Designing a minibinder against a putative taro transposase domain

The target was a putative gypsy-type transposase domain-containing protein from Colocasia esculenta (taro), possibly a single domain of it. Its site consisted of short strands, the surrounding loops and the edge of a helix. Every structure and effect described here was predicted, and none rests on a binding measurement.

Target sequence: MPPVAVKAAKYRSFEGLRERFRIGEEYEIVLMREDESHLTLRPGCFVLSLDLLEAGLRLPMPEIAKELLRSWKVAPIQLTPNSWRTIFVFCIICKKRKIEATAEIFRNHFSLACSPQSGMGIVYVKHRTNRMRINFLPRLSNNKGWTGRLFSVGRRKGANIPEWDFPVRVVEPLRRADIPPFLIREAAAASQSLNTVGVNHAEGYLTEYKLTMKK

Starting binder, 71 residues: NALEEMVKYLQEQGDEYHWQSADYVKDYMEEYANSEDKEEVKKLFKENGEYYLKVFGSEDLYKTFISLIDQ

Computed backbone of the complex, before any changes:
């Protein structure tokens, strides 16, 4: 049998990862092997990449993120790092406008699209065109090669954390997930407040979001 | 057909902002084909193209789009 090679990773120990991204001891973290992919799923676990944590994702999963994942029926690893950045910048925009950031409002301004180059299940968040535009200036940065730095997240034995209330298995049901929501009166008013000509300084907002994740 | 080639180019760039630009060009083609007011569709997509093609992509990309839809 050929030996299983371990991909070179930026972090070679779980303690460096836990400390940098404030991952609690209640979570079990397992670095994934080179022969594993974003499709590999350990029982009771879900998959993340280091790039998602660098984009600002922290544990426990934020409520708006869980609502989006449930509504789109996608696992966290199926969204690109820039899609996660978009969600987090949106949260700061809402905070500054004194609007509760919800998946319903988010989906009025952003939709889901399949990657034209990706393997199974990879999707990205795109800005809706025309009447629902929210401008980021400058645009957010991109990541390449991000599926090469994967790890599994589980619950440590005896930990008091609930079962994952979002999809964990990568699946390909995504063509229907791009259906825009019907605007209800309250959501439409919030969306109109967000749909302004002003400039959203996305890099600064992303930094602000990451700072609010510190205790 | 030149717009279709532009879409393929953008999809091949490995950059999700270029992928969003590709979707923008596809949206133009669909709305242009279905609209009773073709000049309004052109005007709208030229105005919003400053963001979805120029900022997301480049000035050259935006100018190419303008040139193609004005033929």
């Amino acid at each position: 049998m050929p030996p299983v090679a371990v991909k070179a990773a930026k972090y070679r120990s779980f303690e460096g990862l836990r400390e940098r991204f404030r991952i609690g001891e209640e979570y079990e973290i397992v670095l994934m092997r080179e022969d594993e992919s974003h499709l590999t799923l350990r029982p009771g676990c879900f998959v993340l990449s280091l790039d998602l944590l660098e984009a600002g994702l922290r544990l426990p999963m934020p409520e708006i993120a869980k609502e989006l994942l449930r509504s789109w029926k996608v696992a966290p690893i199926q969204l690109t790092p820039n899609s996660w950045r978009t969600i987090f910048v949106f949260c700061i925009i809402c905070k500054k406008r004194k609007i509760e950031a919800t998946a319903e409002i988010f989906r009025n301004h952003f939709s889901l699209a399949c990657s034209p180059q990706s393997g199974m299940g990879i999707v990205y968040v795109k800005h809706r065109t025309n009447r629902m535009r929210i401008n980021f200036l400058p645009r957010l940065s991109n990541n390449k090669g991000w599926t090469g730095r994967l790890f599994s997240v589980g619950r440590r034995k005896g930990a008091n954390i609930p079962e994952w209330d979002f999809p964990v298995r990568v699946v390909e049901p995504l063509r229907r997930a791009d259906i825009p929501p019907f605007l209800i009166r309250e959501a439409a008013a919030a969306s109109q407040s967000l749909n302004t000509v002003g400039v959203n300084h996305a890099e600064g907002y992303l930094t602000e979001y990451k700072l609010t994740m510190k205790k | 057909n030149a717009l279709e080639e532009m879409v393929k180019y953008l999809q091949e760039q490995g950059d999700e902002y270029h992928w969003q630009s590709a979707d923008y060009v596809k949206d133009y083609m669909e709305e242009y084909a279905n609209s009773e007011d073709k000049e309004e569709v052109k005007k709208l997509f030229k105005e919003n193209g400053e963001y979805y093609l120029k900022v997301f992509g480049s000035e050259d990309l935006y100018k190419t789009f303008i040139s193609l839809i004005d033929q």

Below, residues numbered up to 71 belong to the binder, and those from 80 upward to the target. The binder initially met the target mainly through helices 2 and 3. Each mutant was made from, and compared with, the working design, meaning the best one up to that point.

1. Gly14→Asn + Glu31→Ile made predicted binding far weaker. Gly14, in a loop, had only grazed target Gln117 and Lys144, and Glu31 in helix 2 had grazed Asn130. The mutant could not be placed reliably on the target. Such slight contacts did not explain the loss, and the starting binder remained the working design.

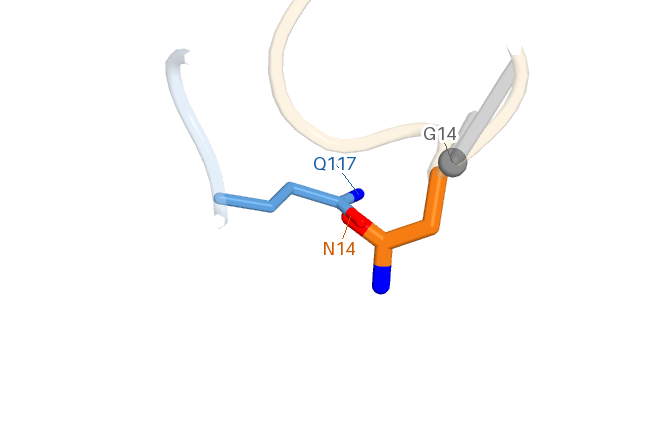
Gly14→Asn near target Gln117, overlaid on the earlier pose, with the old side chain gray, the new one orange and target residues blue, as in all close-ups. The close-ups each come from a single predicted structure, whose polar contacts are dashed; a bond that most other predictions lack is treated as absent in the text.

2. With Tyr24→Thr + Tyr51→Asn, predicted affinity was much lower. Tyr24 in helix 2 had rested on Thr129. Tyr51 in helix 3 had packed against Arg133, Asn135 and Leu137 and hydrogen-bonded to the Phe136 backbone. No dependable pose remained, perhaps because small polar side chains could not cover the same surface. The pair was discarded.

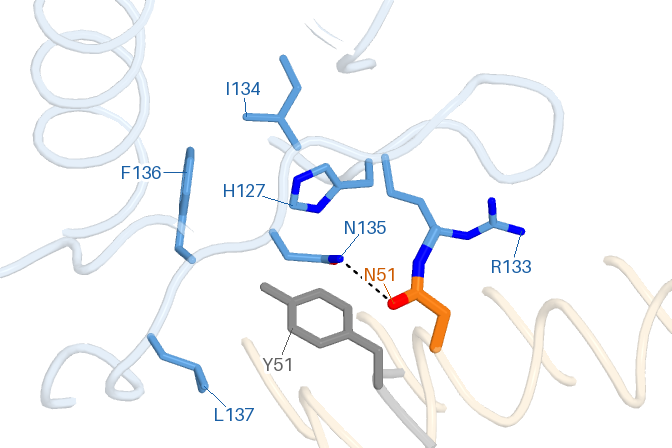
Tyr51→Asn beside target His127 and the stretch from Arg133 to Leu137.

3. Asp15→Gln + Glu16→Leu ranked far worse. Loop residue Asp15 had formed a salt bridge with Arg139, while Glu16 in helix 2 had hydrogen-bonded to Thr80 and packed against it and Asn82. Removing both negative charges plausibly cost these polar interactions, though the mutant's placement was too uncertain to tell. Neither mutation was kept.

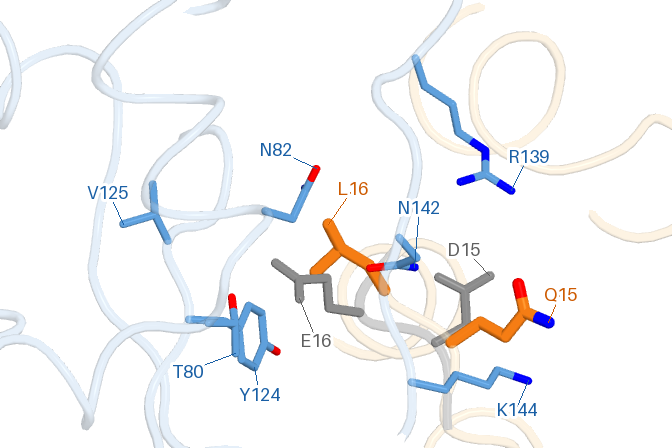
Asp15→Gln + Glu16→Leu overlaid on the earlier pose, near target Thr80, Asn82 and Arg139.

4. Tyr17→Phe + Asp23→Trp + Val55→His was predicted to impair binding severely. In helix 2, Tyr17 had hydrogen-bonded to Asn82 and the Leu140 backbone, and Asp23 had bonded to Tyr124 and formed a salt bridge with Lys126. Val55 in helix 3 had touched Leu137. The mutant gave up a hydroxyl, a charge and a small hydrophobic group together, so no single cause could be assigned. It lacked a credible pose and was dropped.

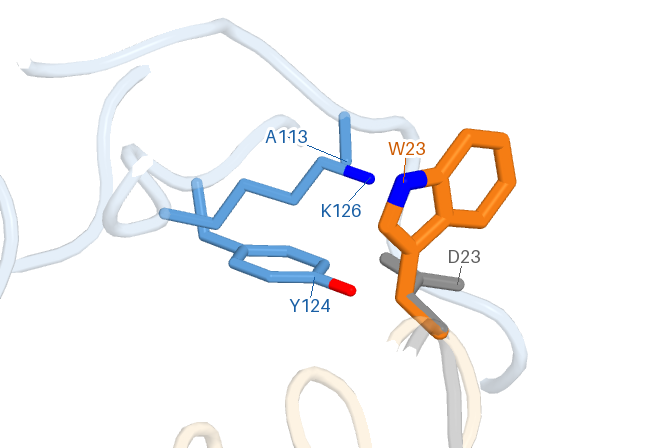
Asp23→Trp overlaid on the earlier pose, with target Ala113, Tyr124 and Lys126.

5. Gln11→Glu left predicted binding about unchanged. This helix 1 residue kept its backbone hydrogen bond to Gln117 but stopped packing against Pro116, suggesting that the packing contributed little. The working design retained Gln11.

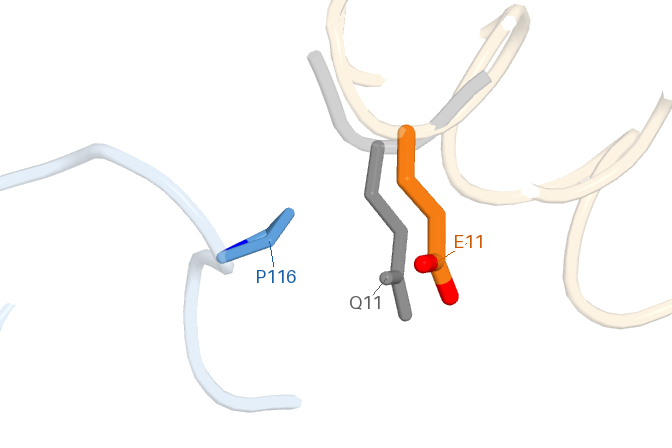
Gln11→Glu next to target Pro116.

6. Predicted binding was weaker with Tyr51→Leu. Leucine only brushed Asn135, giving up tyrosine's packing along the target loop and its bond to the Phe136 backbone. Tyr52 gained a hydrogen bond to Arg133, evidently too little to compensate. Position 51 seemed to need the reach of a hydroxyl-bearing ring, and tyrosine stayed.

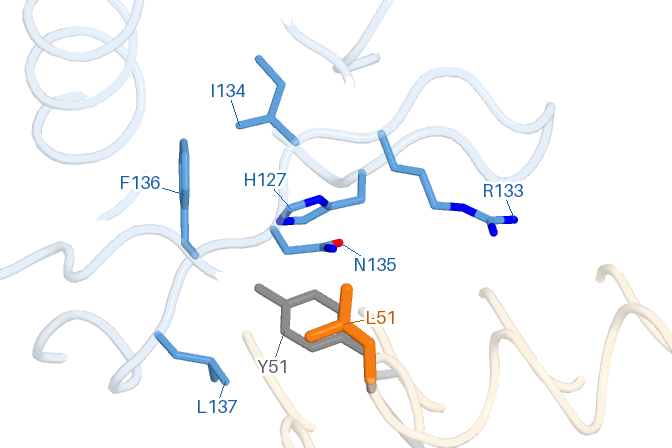
Tyr51→Leu with target Arg133, Asn135, Phe136 and Leu137.

7. Phe45→Thr ranked much worse and left no reliable pose. Phe45 in helix 3 had scarcely reached Asn130, so its target contacts did not account for the result. The ring may have supported the binder's own fold, and it was retained.

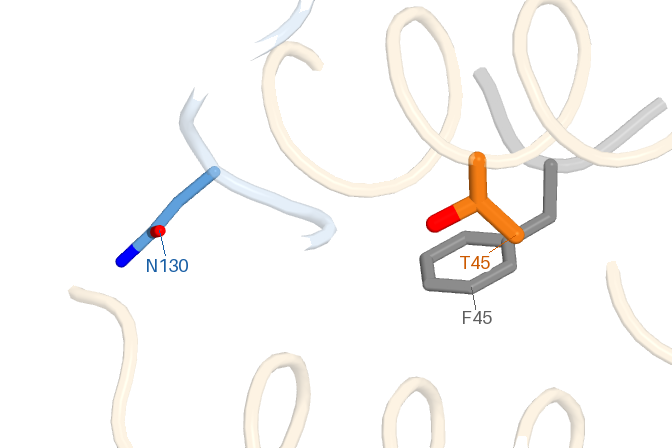
Phe45→Thr near target Asn130.

8. For Asp15→Tyr + Tyr17→Trp, predicted affinity was far lower, with no trustworthy placement. The first mutation removed the charge that had paired with Arg139. The second put a larger ring, without a hydroxyl, where Tyr17 had fitted among Asn82, Arg139 and Leu140. Either could have been responsible, and both were discarded.

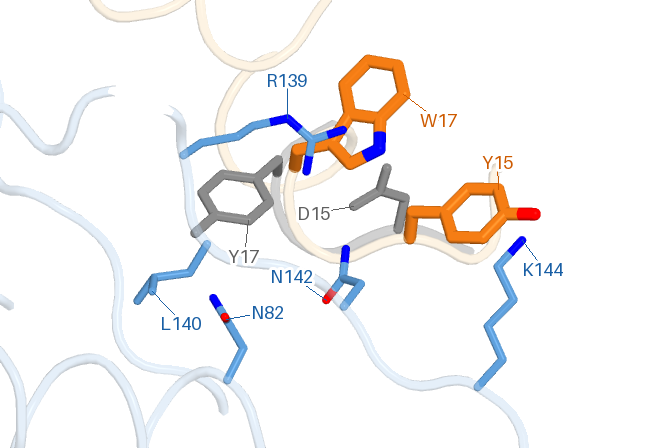
Asp15→Tyr + Tyr17→Trp overlaid on the earlier pose, with target Asn82, Arg139 and Leu140.

9. Asp15→Met + Tyr17→Trp + Leu44→Ile also ranked far worse and was set aside. Leu44 in helix 3 had made only marginal contact with Asn130. Again no convincing pose emerged. Flexible methionine could no more form the Arg139 salt bridge than tyrosine could, but its effect was inseparable from those of Trp17 and Ile44.

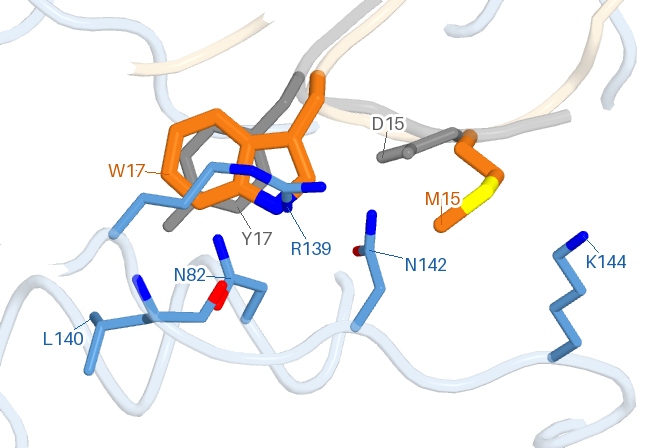
Asp15→Met + Tyr17→Trp overlaid on the earlier pose, near target Asn82, Arg139 and Asn142.

10. Glu16→Trp was predicted to impair binding greatly. The hydrogen bond to Thr80 and the packing against Thr80 and Asn82 gave way to an unresolved pose. Together with the Leu16 mutant, this suggested that the polar patch suited a hydrogen-bond acceptor better than hydrophobic bulk. Glu16 stayed.

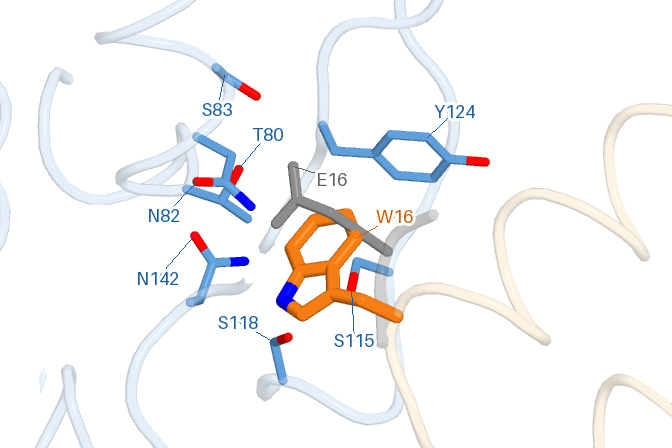
Glu16→Trp among target Thr80, Asn82, Ser83 and Tyr124.

11. Tyr24→Phe + Asn48→Gln + Phe56→Leu gave weaker predicted binding. Phe24 no longer held against Thr129. In helix 3, Gln48 kept the hydrogen bond to Arg133 but not that to Asn130, and Leu56 lost the packing on His127. The backbone bond from Glu12 to Gln117 also disappeared. The cost could not be apportioned, and all three mutations were dropped.

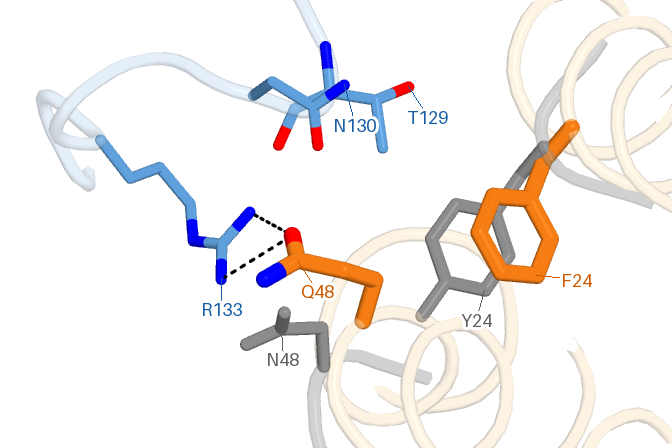
Tyr24→Phe + Asn48→Gln with target Thr129, Asn130 and Arg133.

12. Phe56→Glu was predicted to improve binding, although glutamate lost the His127 packing and made no steady target contact. Elsewhere, Asp27 gained a salt bridge with Lys126, Gln20 a hydrogen bond to Arg139, and Tyr17 packing against Ser141. Tyr17 let go of Asn82, and Glu12 of Gln117. The benefit may have come from a shifted pose, or from added negative charge near a site rich in arginine and lysine. This became the working design.

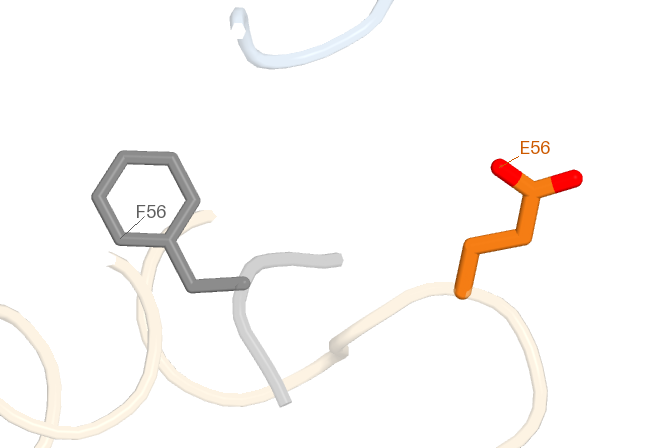
Phe56→Glu, with the old binder overlaid on the new pose and no target residue close enough to draw.

13. Asp27→Glu ranked worse. The longer helix 2 side chain kept the salt bridge with Lys126 and both the hydrogen bond and packing with Thr129, so its own contacts offered no explanation. Farther away, Glu16 lost its packing against Asn82, and Tyr17 against Ser141. The working design was unchanged.

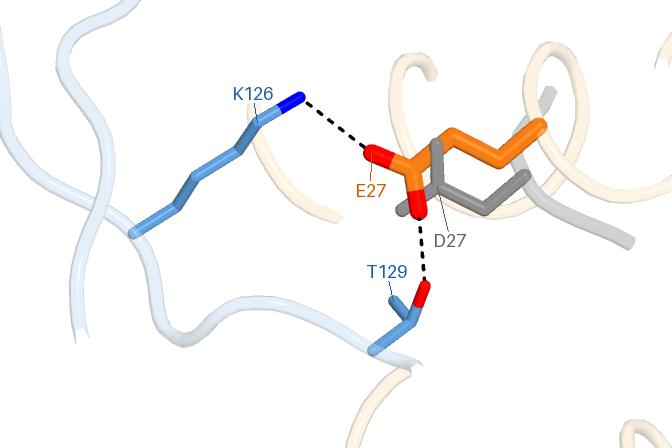
Asp27→Glu beside target Lys126 and Thr129.

14. With Gly14→Asp + Asp70→Glu, predicted affinity was higher. Where glycine had skimmed Gln117, Asp14 made a backbone hydrogen bond to Lys144. Asp15 and Tyr17 gained contact with Asn142, and Tyr17 bonded to Asn82 again, while losing Ser141 and its bond to the Arg139 backbone. Position 70 in helix 4 had no lasting target contact before or after. A resettled loop was a plausible cause, but neither mutation was tested alone. Both were carried forward.

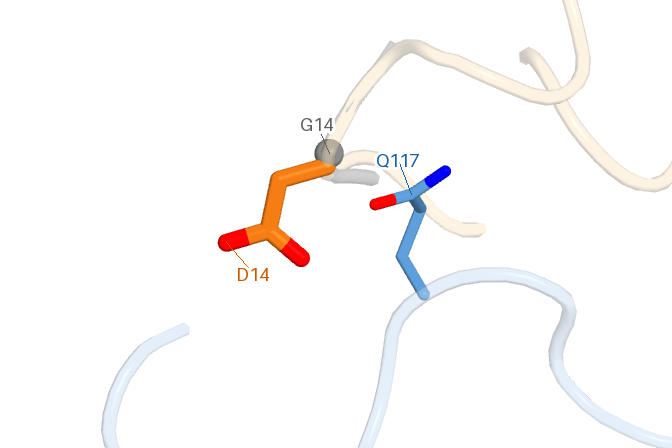
Gly14→Asp near target Gln117.

15. Gln20→Met + Asp27→Glu + Ser67→Asp made predicted binding stronger. Met20 in helix 2 still packed against Tyr124 and Lys126, though without glutamine's hydrogen bond to the Val125 backbone. Its nonpolar chain may have suited the tyrosine ring and lysine's hydrocarbon stem. Glu27 kept the Thr129 contacts, and position 67 in helix 4 remained without a steady partner. Glu16 regained Asn82, whereas Asn48 lost its hydrogen bonds and Phe45 its packing on Thr129. All three mutations entered the working design. Since Glu27 alone had ranked worse earlier, it was either outweighed here or dependent on context.

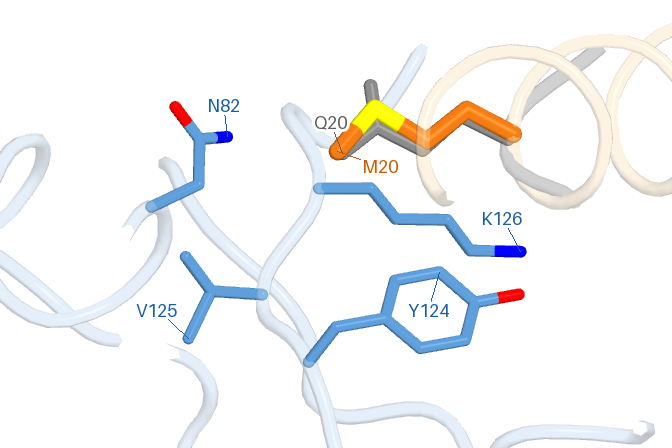
Gln20→Met with target Asn82, Tyr124, Val125 and Lys126.

16. Gln11→Glu + Glu12→Ser + Tyr52→Phe lowered predicted affinity. The two helix 1 positions kept their contacts. Phe52 in helix 3 packed against His127, Thr129 and Arg133 but lacked tyrosine's hydrogen bond to His127. Val55 lost Leu137, and Glu56 and Gly57 lost backbone bonds to Arg139, although Glu16 gained a bond to Asn82. The missing hydroxyl may have loosened helix 3, but it was not tested separately. The mutant was not adopted.

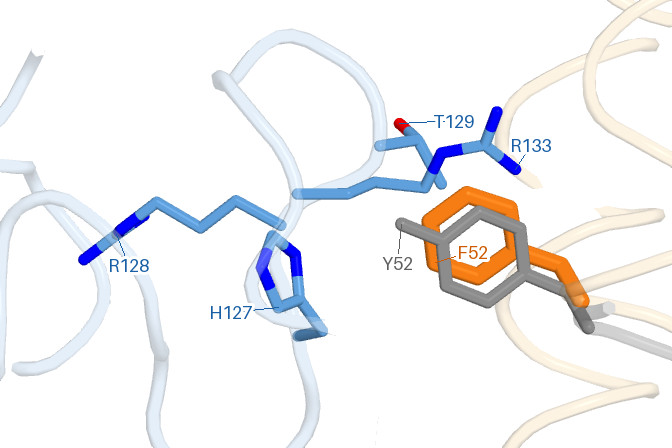
Tyr52→Phe among target His127, Arg128, Thr129 and Arg133.

The best design overall was mutant 15, carrying Gly14→Asp + Gln20→Met + Asp27→Glu + Phe56→Glu + Ser67→Asp + Asp70→Glu. It ranked far better than the start, and its interface was predicted with confidence.

Final binder: NALEEMVKYLQEQDDEYHWMSADYVKEYMEEYANSEDKEEVKKLFKENGEYYLKVEGSEDLYKTFIDLIEQ

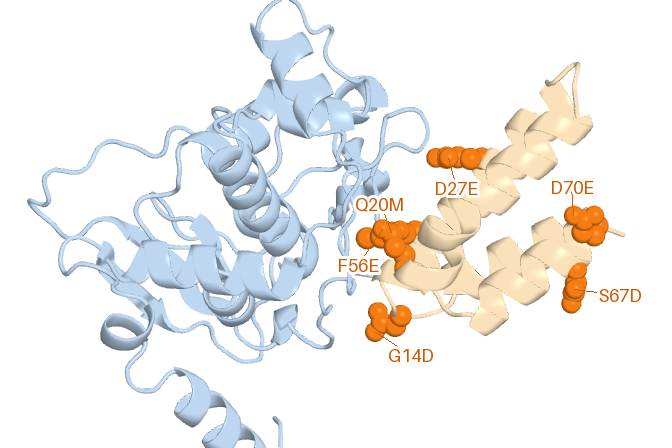
The final complex, with the target pale blue, the binder pale orange and side chains that differ from the start as orange spheres.

Against this target, the predictions favored aromatic packing bordered by acidic side chains. Helix 2 carried much of the interface: Glu16 at Thr80 and Asn82, Tyr17 at Asn82, Arg139 and Leu140, and Asp23 at Tyr124 and Lys126. Met20 and the never-mutated Trp19 supplied nonpolar surface around Tyr124, while Tyr24 and Glu27 met Thr129. Helix 3 contributed tyrosines able to both pack and hydrogen-bond, Tyr51 along the Arg133–Phe136 loop and Tyr52 at His127, with the small Val55 against Leu137. Glutamate was preferred to phenylalanine at position 56, and aspartates at 14 and 15 suited the best design.

Single mutations argued most clearly against hydrophobic bulk at position 16, a shorter aliphatic side chain at 51, and a small polar one in place of Phe45. The predictions also disfavored removing the charges of Asp15 and Asp23 or the hydroxyls of Tyr17, Tyr24 and Tyr52, though that evidence came only from combined mutations.